Designing a minibinder for a TerB family protein

The target is a TerB family tellurite resistance protein from a Rhodobiaceae bacterium.

Target sequence: MIKFLNKIFSSKNSEKVEDIAKPTELQISITSLLIRAASIDDDFAILEEKKIEELVKKYFNIDDDDMLNILQEAKVRESNAVDLYSFTKVIKENLNQEERKIIIEMMWEIVAVDKNFDPYENNLVWRTAELIGISTRDRMNLKSKVIKNL

Starting binder sequence: NEEKRRLIKEIDKLFEEIEKLLKELEKINPKNEDFQIFIEDFKFLQENFQKAQKEDNEKKTIEVFKSEKEMAKELIEEVEKELEKEKQ

Predicted complex (target, then binder):
């Protein structure tokens, strides 16, 4: 439904907008990072994928078709990445401090899905927070916020 | 595994330094705004380290230990910044 409206609206306002409806680097980078956080248990579980989709759709206010495109590209980018830097650089360059906190909150929400709090997942959140300039105070407060809302 | 043992020794040494710095911060100002957060973060590091030592997957354990080492260094730097502020 929303995709039909966006297509109609885009045709009226700008042909460039419709042709440029590809996933942005920011969308791919955030989604790839969440996929990395979700992938600890060998398999990318359906529950974790649904949670990622929910969080990304809400954050970017996008429909299911756009989300599918982002997820497909992000899976490829994550599987090819040797480290986190390519994703965190995009986040740091494009998001302010408050927006970066939301990314860390999303990561804690992904880690909390199975309530296992695996050591690798925990350290991934710490490393991400360091790379995007989130203080220890903010990182720990965001973790507490997520755990209380479970 | 020699890399694993080396990392454990390094992390233990860093945890000793964190403990020393936190005791110093408590002595200077037990009501420092960040003191409780630093204590909680240190406890989280220690628990994570203990869980990782129990993992059967050596490759995964080594990745966690490398991250633990870097996060311990970050905590040291943050506590040192607060100590500097308190001495001014």
């Amino acid at each position: 439904m929303i995709k039909f409206l966006n297509k109609i609206f885009s045709s009226k306002n700008s042909e460039k907008v419709e042709d440029i409806a590809k996933p942005t680097e920011l969308q791919i980078s955030i989604t790839s990072l969440l996929i990395r956080a979700a992938s600890i248990d060998d398999d990318f579980a359906i529950l974790e994928e649904k949670k990622i989709e929910e969080l990304v759709k809400k954050y970017f206010n996008i429909d299911d078709d756009d989300m599918l495109n982002i997820l497909q590209e992000a899976k490829v980018r994550e599987s090819n990445a040797v480290d986190l830097y390519s994703f965190t650089k995009v986040i740091k360059e494009n998001l302010n401090q408050e927006e970066r906190k939301i990314i860390i909150e999303m990561m804690w929400e992904i880690v909390a899905v199975d309530k296992n709090f695996d050591p690798y997942e925990n350290n991934l959140v710490w490393r991400t927070a360091e790379l995007i300039g989130i203080s220890t105070r903010d990182r720990m407060n965001l973790k507490s916020k997520v755990i209380k809302n479970l | 595994n020699e890399e694993k043992r080396r990392l454990i020794k390094e992390i233990d040494k860093l945890f000793e330094e964190i403990e020393k710095l936190l005791k110093e911060l408590e002595k200077i100002n037990p009501k420092n705004e960040d003191f409780q957060i630093f204590i909680e973060d240190f406890k989280f590091l220690q628990e994570n380290f203990q869980k990782a030592q129990k993992e059967d997957n050596e490759k995964k354990t080594i990745e966690v230990f490398k991250s633990e080492k870097e996060m311990a260094k970050e905590l040291i730097e943050e506590v040192e910044k607060e100590l500097e502020k308190e001495k001014q």

Every structure and binding outcome here is a computer prediction, with nothing measured in an experiment.

Might the binder's N48Q variant be expected to bind the target more poorly? Yes, poorer binding is expected. N48, on the binder's second helix, rests against the target's P119 and hydrogen bonds to its N122. Glutamine carries the same amide one carbon farther out, but the variant cannot be placed reliably, so the cause is unclear. The starting binder remains the working design.

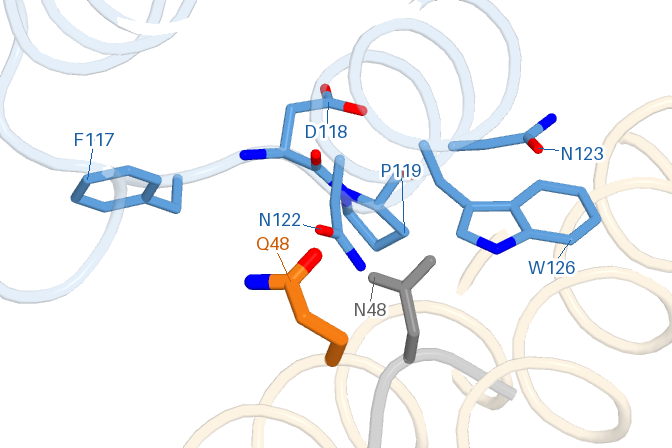
N48Q near the target's P119 and N122, with the old side chain gray, the new one orange and target residues blue. Each close-up shows one of several predicted models, with close polar atoms joined by dashes; some don't hold up in repeat predictions, and the text doesn't count them.

Is the F44Y, E78D variant going to bind worse? Yes, the prediction is worse. F44 nestles among the target's W108, N122 and K143, while E78, on the binder's third helix, touches target T136. One mutation adds a hydroxyl and the other shortens an acid. With no dependable structure, neither can be singled out.

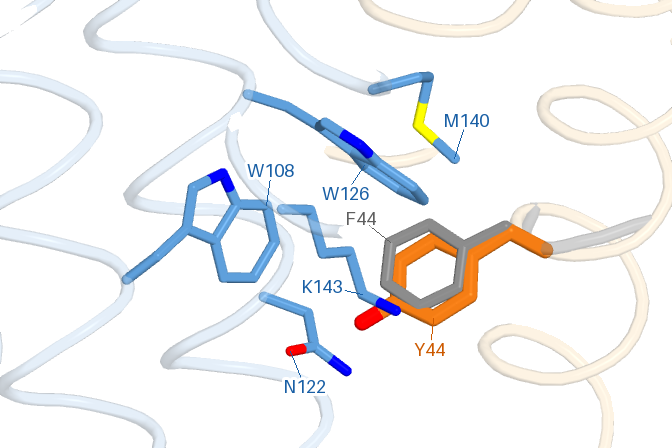
F44Y overlaid on the earlier pose, near the target's W108, N122 and K143.

Is combining E33N, D41G and E55D harmful or helpful? Neither, by prediction, so the working design stays. Glycine gives up D41's salt bridge to target R139 and only grazes target M140. D55 no longer sits near the like charge of target D118, and position 33 makes no lasting contact either way. Loss and relief may cancel, or the bridge may be worth little.

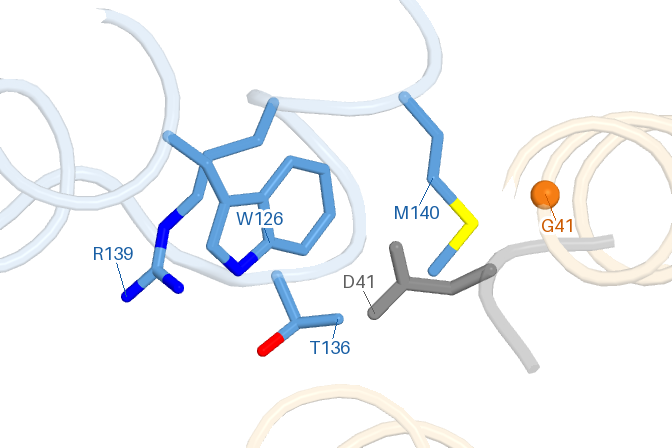
D41G near the target's R139 and M140.

Does the K51T, K60I variant hold on more tightly? Seemingly not; its predicted grip stays similar, and it is not kept. Threonine still lies against target P119, but isoleucine loses the lysine's contact with target Y120. Contacts from the binder's I37 and E78 also fade. Neither lysine seems essential here.

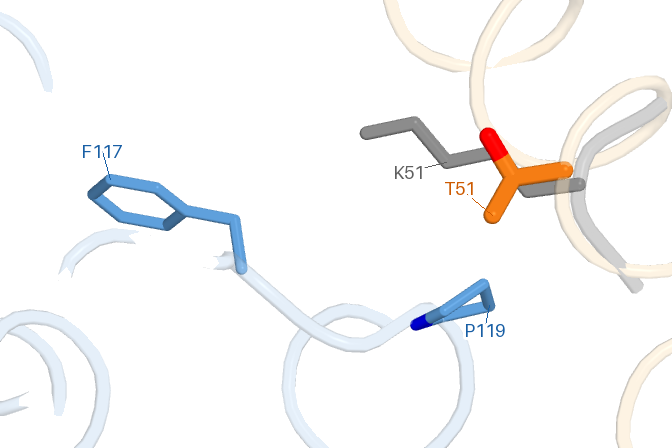
K51T beside the target's F117 and P119.

Might M71Q be expected to bind more poorly? No; predicted binding is similar, and methionine stays. Glutamine preserves the packing against target W126 and adds a hydrogen bond to target N123. Meanwhile, binder E70 nears the like charge of target E130, and binder E55 leaves that of D118. The position appears to tolerate a polar side chain of similar length.

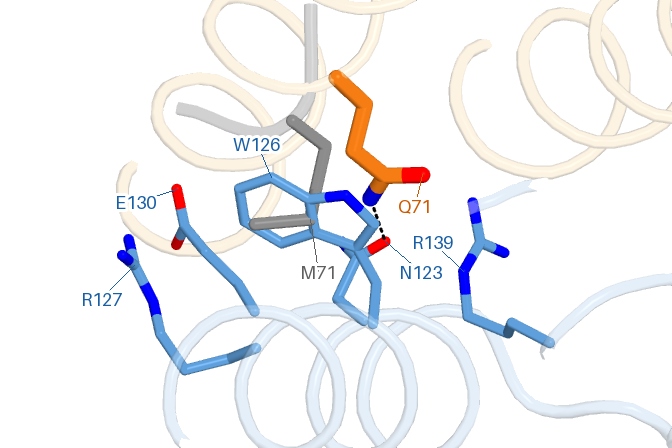
M71Q near the target's N123 and W126.

Is the E78R variant going to bind worse? Yes, it is predicted to. E78 touches target T136, near the target's R137 and R139. No trustworthy arrangement emerges for the variant, but swapping an acid for a positive charge beside two arginines plausibly causes repulsion.

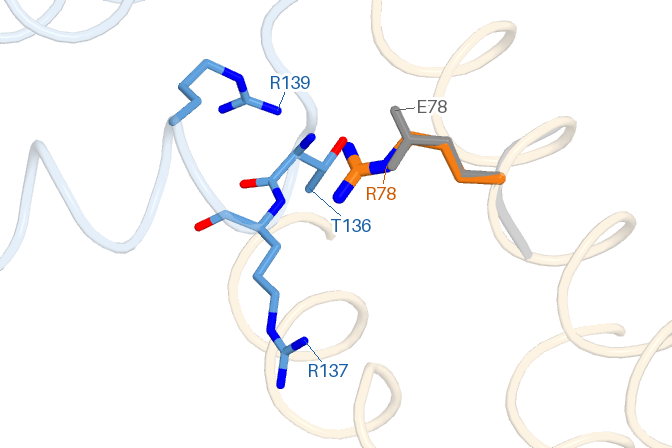
E78R overlaid on the earlier pose, near the target's T136, R137 and R139.

Is K51W harmful or helpful? Harmful, the prediction suggests. K51 lies against target P119, a contact that threonine preserves in the earlier step. A bulky, rigid indole may fit less easily, though the variant's position on the target is too uncertain to tell.

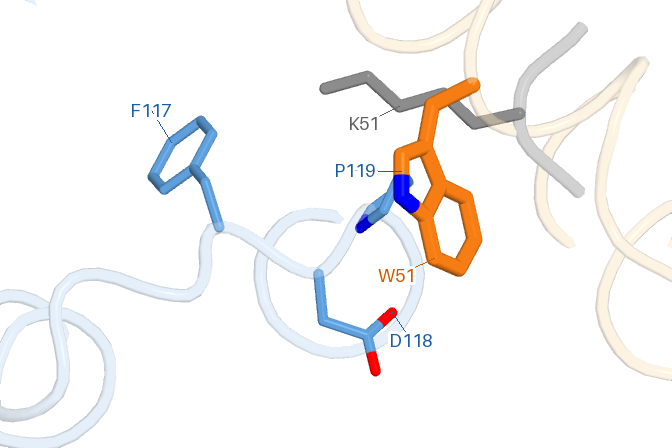
K51W near the target's F117, D118 and P119.

Does the N48M, E78Y variant hold on more tightly? Seemingly not; its predicted grip loosens. Methionine cannot reproduce N48's hydrogen bond to target N122, and tyrosine removes an acid near the target's arginines. Either could matter, and there is no reliable complex to inspect.

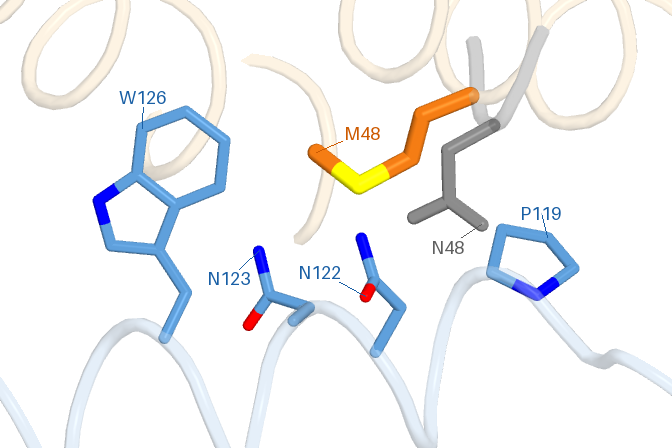
N48M near the target's P119 and N122.

Might I37H be expected to bind more poorly? Yes, poorer binding is expected. I37, on the second helix, leans on target M140. The variant's placement is uncertain, but a polar ring is probably a poorer partner for methionine than an aliphatic side chain.

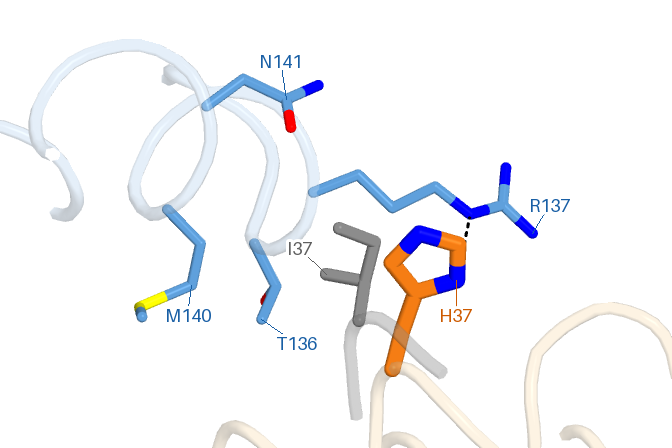
I37H near the target's R137, M140 and N141.

Is the D41Q variant going to bind worse? No, it is predicted to bind far better, and it becomes the working design. Glutamine gives up the salt bridge to target R139 but keeps touching M140, reaches W126 and hydrogen bonds to K143. Binder F38 also settles against target R137. Since the charge is gone, extra reach is the likely benefit.

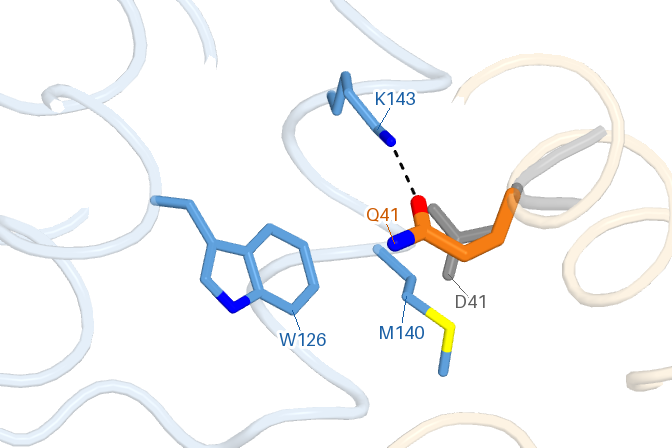
D41Q near the target's W126, M140 and K143, with the old binder overlaid on the new pose.

Is combining F38W, A52L and E68H harmful or helpful? Harmful, according to the prediction. F38 lies against the target's R137 and M140, whereas tryptophan only brushes R137. L52 adds target Y120 to alanine's contact with P119, and position 68 stays marginal. The binder's Q41 hydrogen bond to K143 and E40 salt bridge to target K148 both vanish. The larger residues may shift the helix, though none is tested alone.

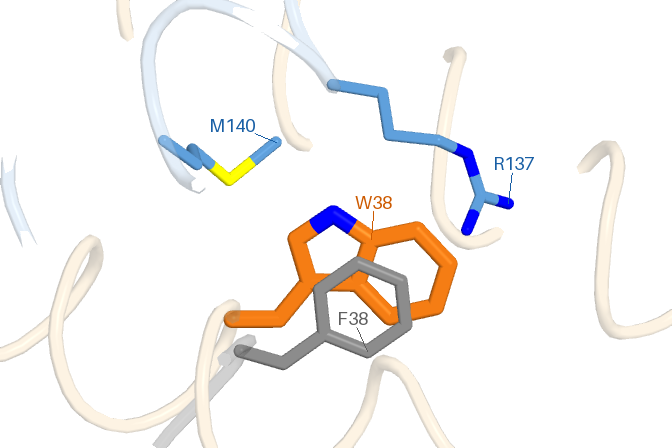
F38W beside the target's R137 and M140.

Does the F38N, L75A variant hold on more tightly? Seemingly not; its predicted grip loosens greatly. Asparagine loses F38's packing on R137 and M140, and alanine loses L75's faint touch on M140. Binder I37 also leaves M140, and the E40 and Q41 links to the target's lysines break. Together, the smaller side chains seem to strip away the hydrophobic cover around M140.

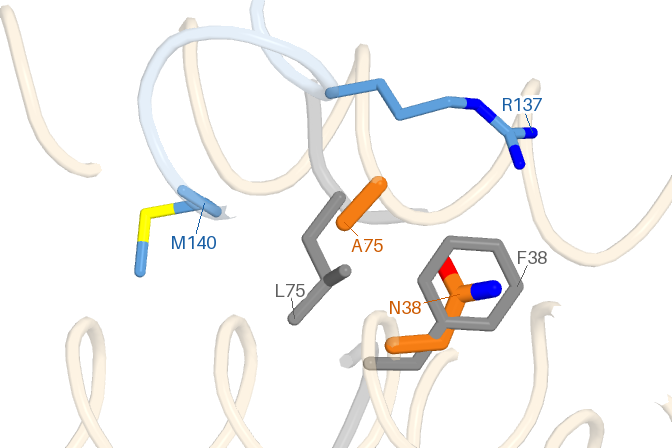
F38N and L75A near the target's R137 and M140.

Might the D34N, N48T, K60R variant be expected to bind more poorly? Yes, far poorer binding is expected. Neutral N34 cannot keep the salt bridge to target R137. T48 still touches P119 but loses hydrogen bonds to the target's N122 and N123, while R60 gains closer contact with Y120. Binder Q41, F44 and K51 also lose contacts. The missing polar links are plausible causes, but their shares cannot be separated.

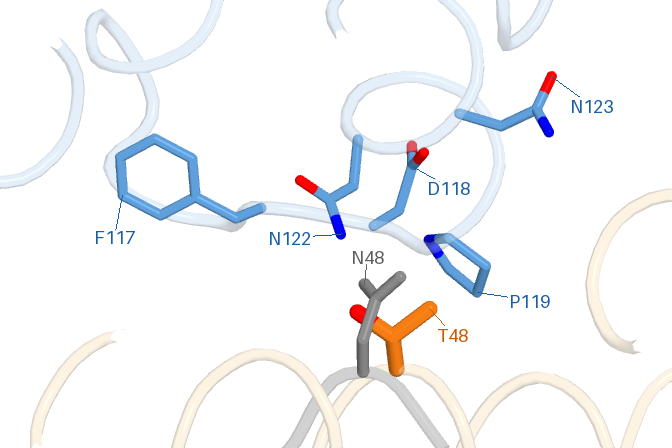
N48T near the target's P119, N122 and N123.

Is the F15I, Q41E, K85R variant going to bind worse? No, far better binding is predicted, and all three mutations join the working design. E41 leaves W126 but keeps M140 and forms salt bridges to both R139 and K143, combining glutamine's reach with aspartate's charge. Binder F44 gains target F117, and binder S67 and E70 gain W126, although N48 loses its bond to N122. Positions 15 and 85 make no lasting target contact, so E41 is the likeliest contributor, though it is not isolated.

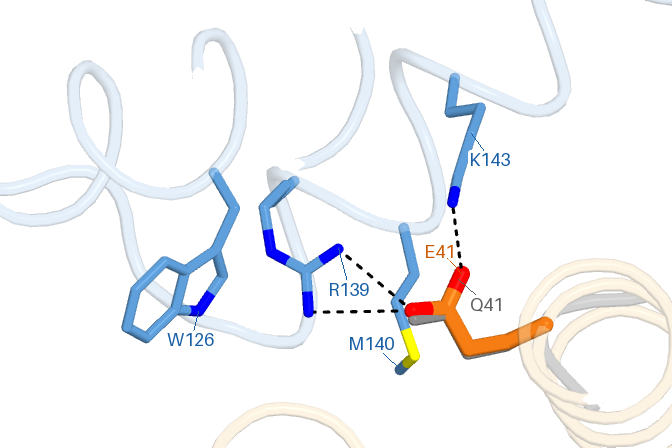
Q41E near the target's R139, M140 and K143.

Is I37L with N48Q harmful or helpful? Helpful, the prediction suggests, and both are carried forward. L37 keeps M140 and adds target N141. Where N48 rests only on P119, Q48 also touches N122 and hydrogen bonds to the backbone of target F117. Binder K51 gains a hydrogen bond to target N116. N48Q alone fares worse in the first step, so its effect may depend on the surrounding mutations, or L37 may supply the gain.

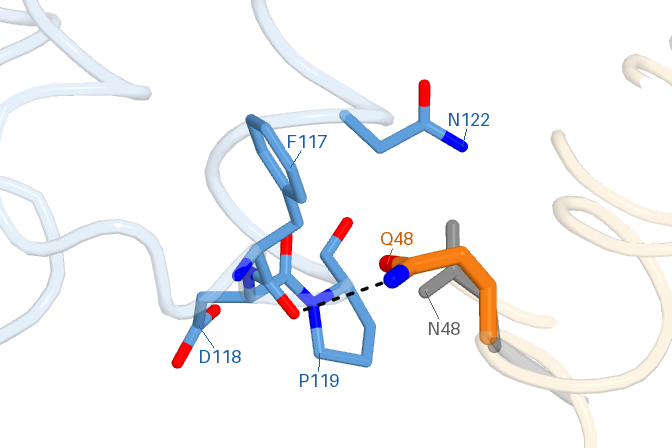
N48Q near the target's F117, P119 and N122.

Does the F44Y, E74A, E82D variant hold on more tightly? Seemingly not; its predicted grip loosens. Y44 gains a hydrogen bond to N122 and touches target I147, but leaves W108. A74 still touches W126, yet loses E74's hydrogen bond to it, its T136 contact and its salt bridge to R139, while escaping the like charge of E130. D82 gains a bridge to R137, but E41 loses its own to R139. Losing both R139 bridges may outweigh the gains.

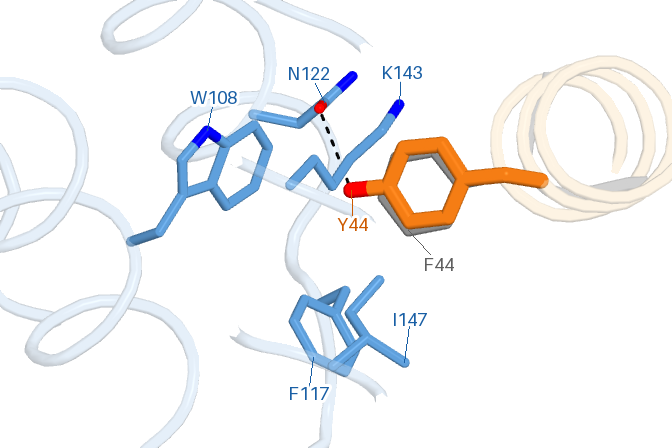
F44Y among the target's W108, F117, N122, K143 and I147.

Might the E19D, K31N variant be expected to bind more poorly? No; predicted binding is similar, and neither mutation is kept. Position 19, on the binder's first helix, and position 31, in a loop, have no lasting target contact before or after, which probably explains the indifference.

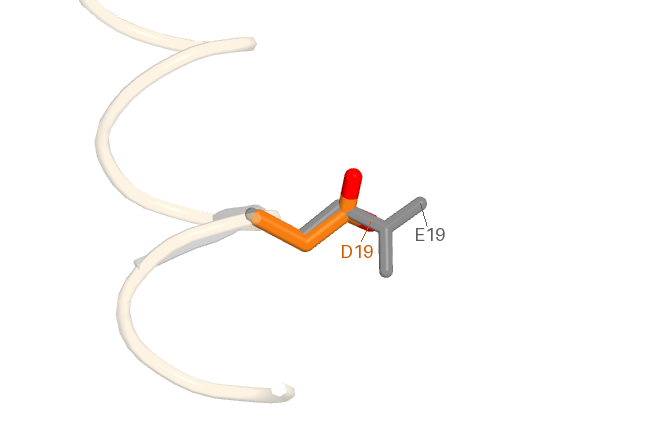
E19D, with no target residue close enough to be drawn.

The best design overall carries F15I, I37L, D41E, N48Q and K85R. It is predicted to bind far better than the starting binder, through a confidently modelled interface.

Final binder sequence: NEEKRRLIKEIDKLIEEIEKLLKELEKINPKNEDFQLFIEEFKFLQEQFQKAQKEDNEKKTIEVFKSEKEMAKELIEEVEKELEREKQ

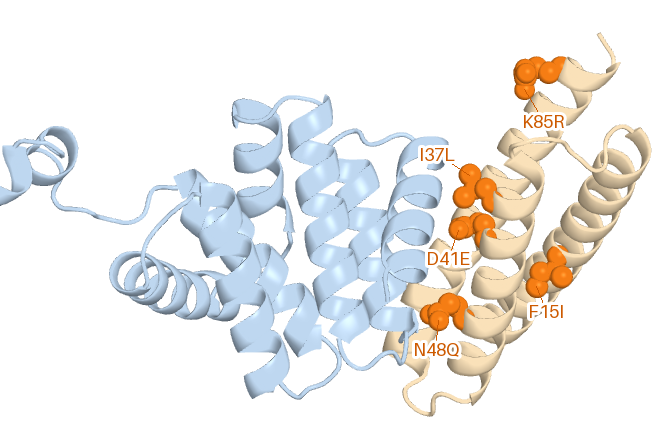
The final complex, with the target pale blue, the binder pale orange and side chains that differ from the start as orange spheres.

Against this target, the predictions favor hydrophobic packing flanked by acids, presented on the binder's second and third helices. The clearest preference is at binder position 41, for a side chain long enough to reach target K143, ideally a glutamate that also pairs with R139. Binder D34, E40, E74 and E78 meet the target's R137, K148 and R139. An aliphatic residue at 37 and phenylalanine at 38 cover target M140, while F44 sits among the target's W108, F117, N122 and K143. An amide at 48, glutamine in the final context, works with K51 to bond to the target's loop around F117. Binder A52 and V64 lie against target P119, and S67, E70 and M71 against W126.

The predictions disfavor histidine at 37, tryptophan at 51 and arginine at 78, each tested alone. With less certainty, because they come only in combinations, they also argue against replacing the phenylalanines at 38 and 44, dropping the amide at 48, or removing the acids at 34 and 74.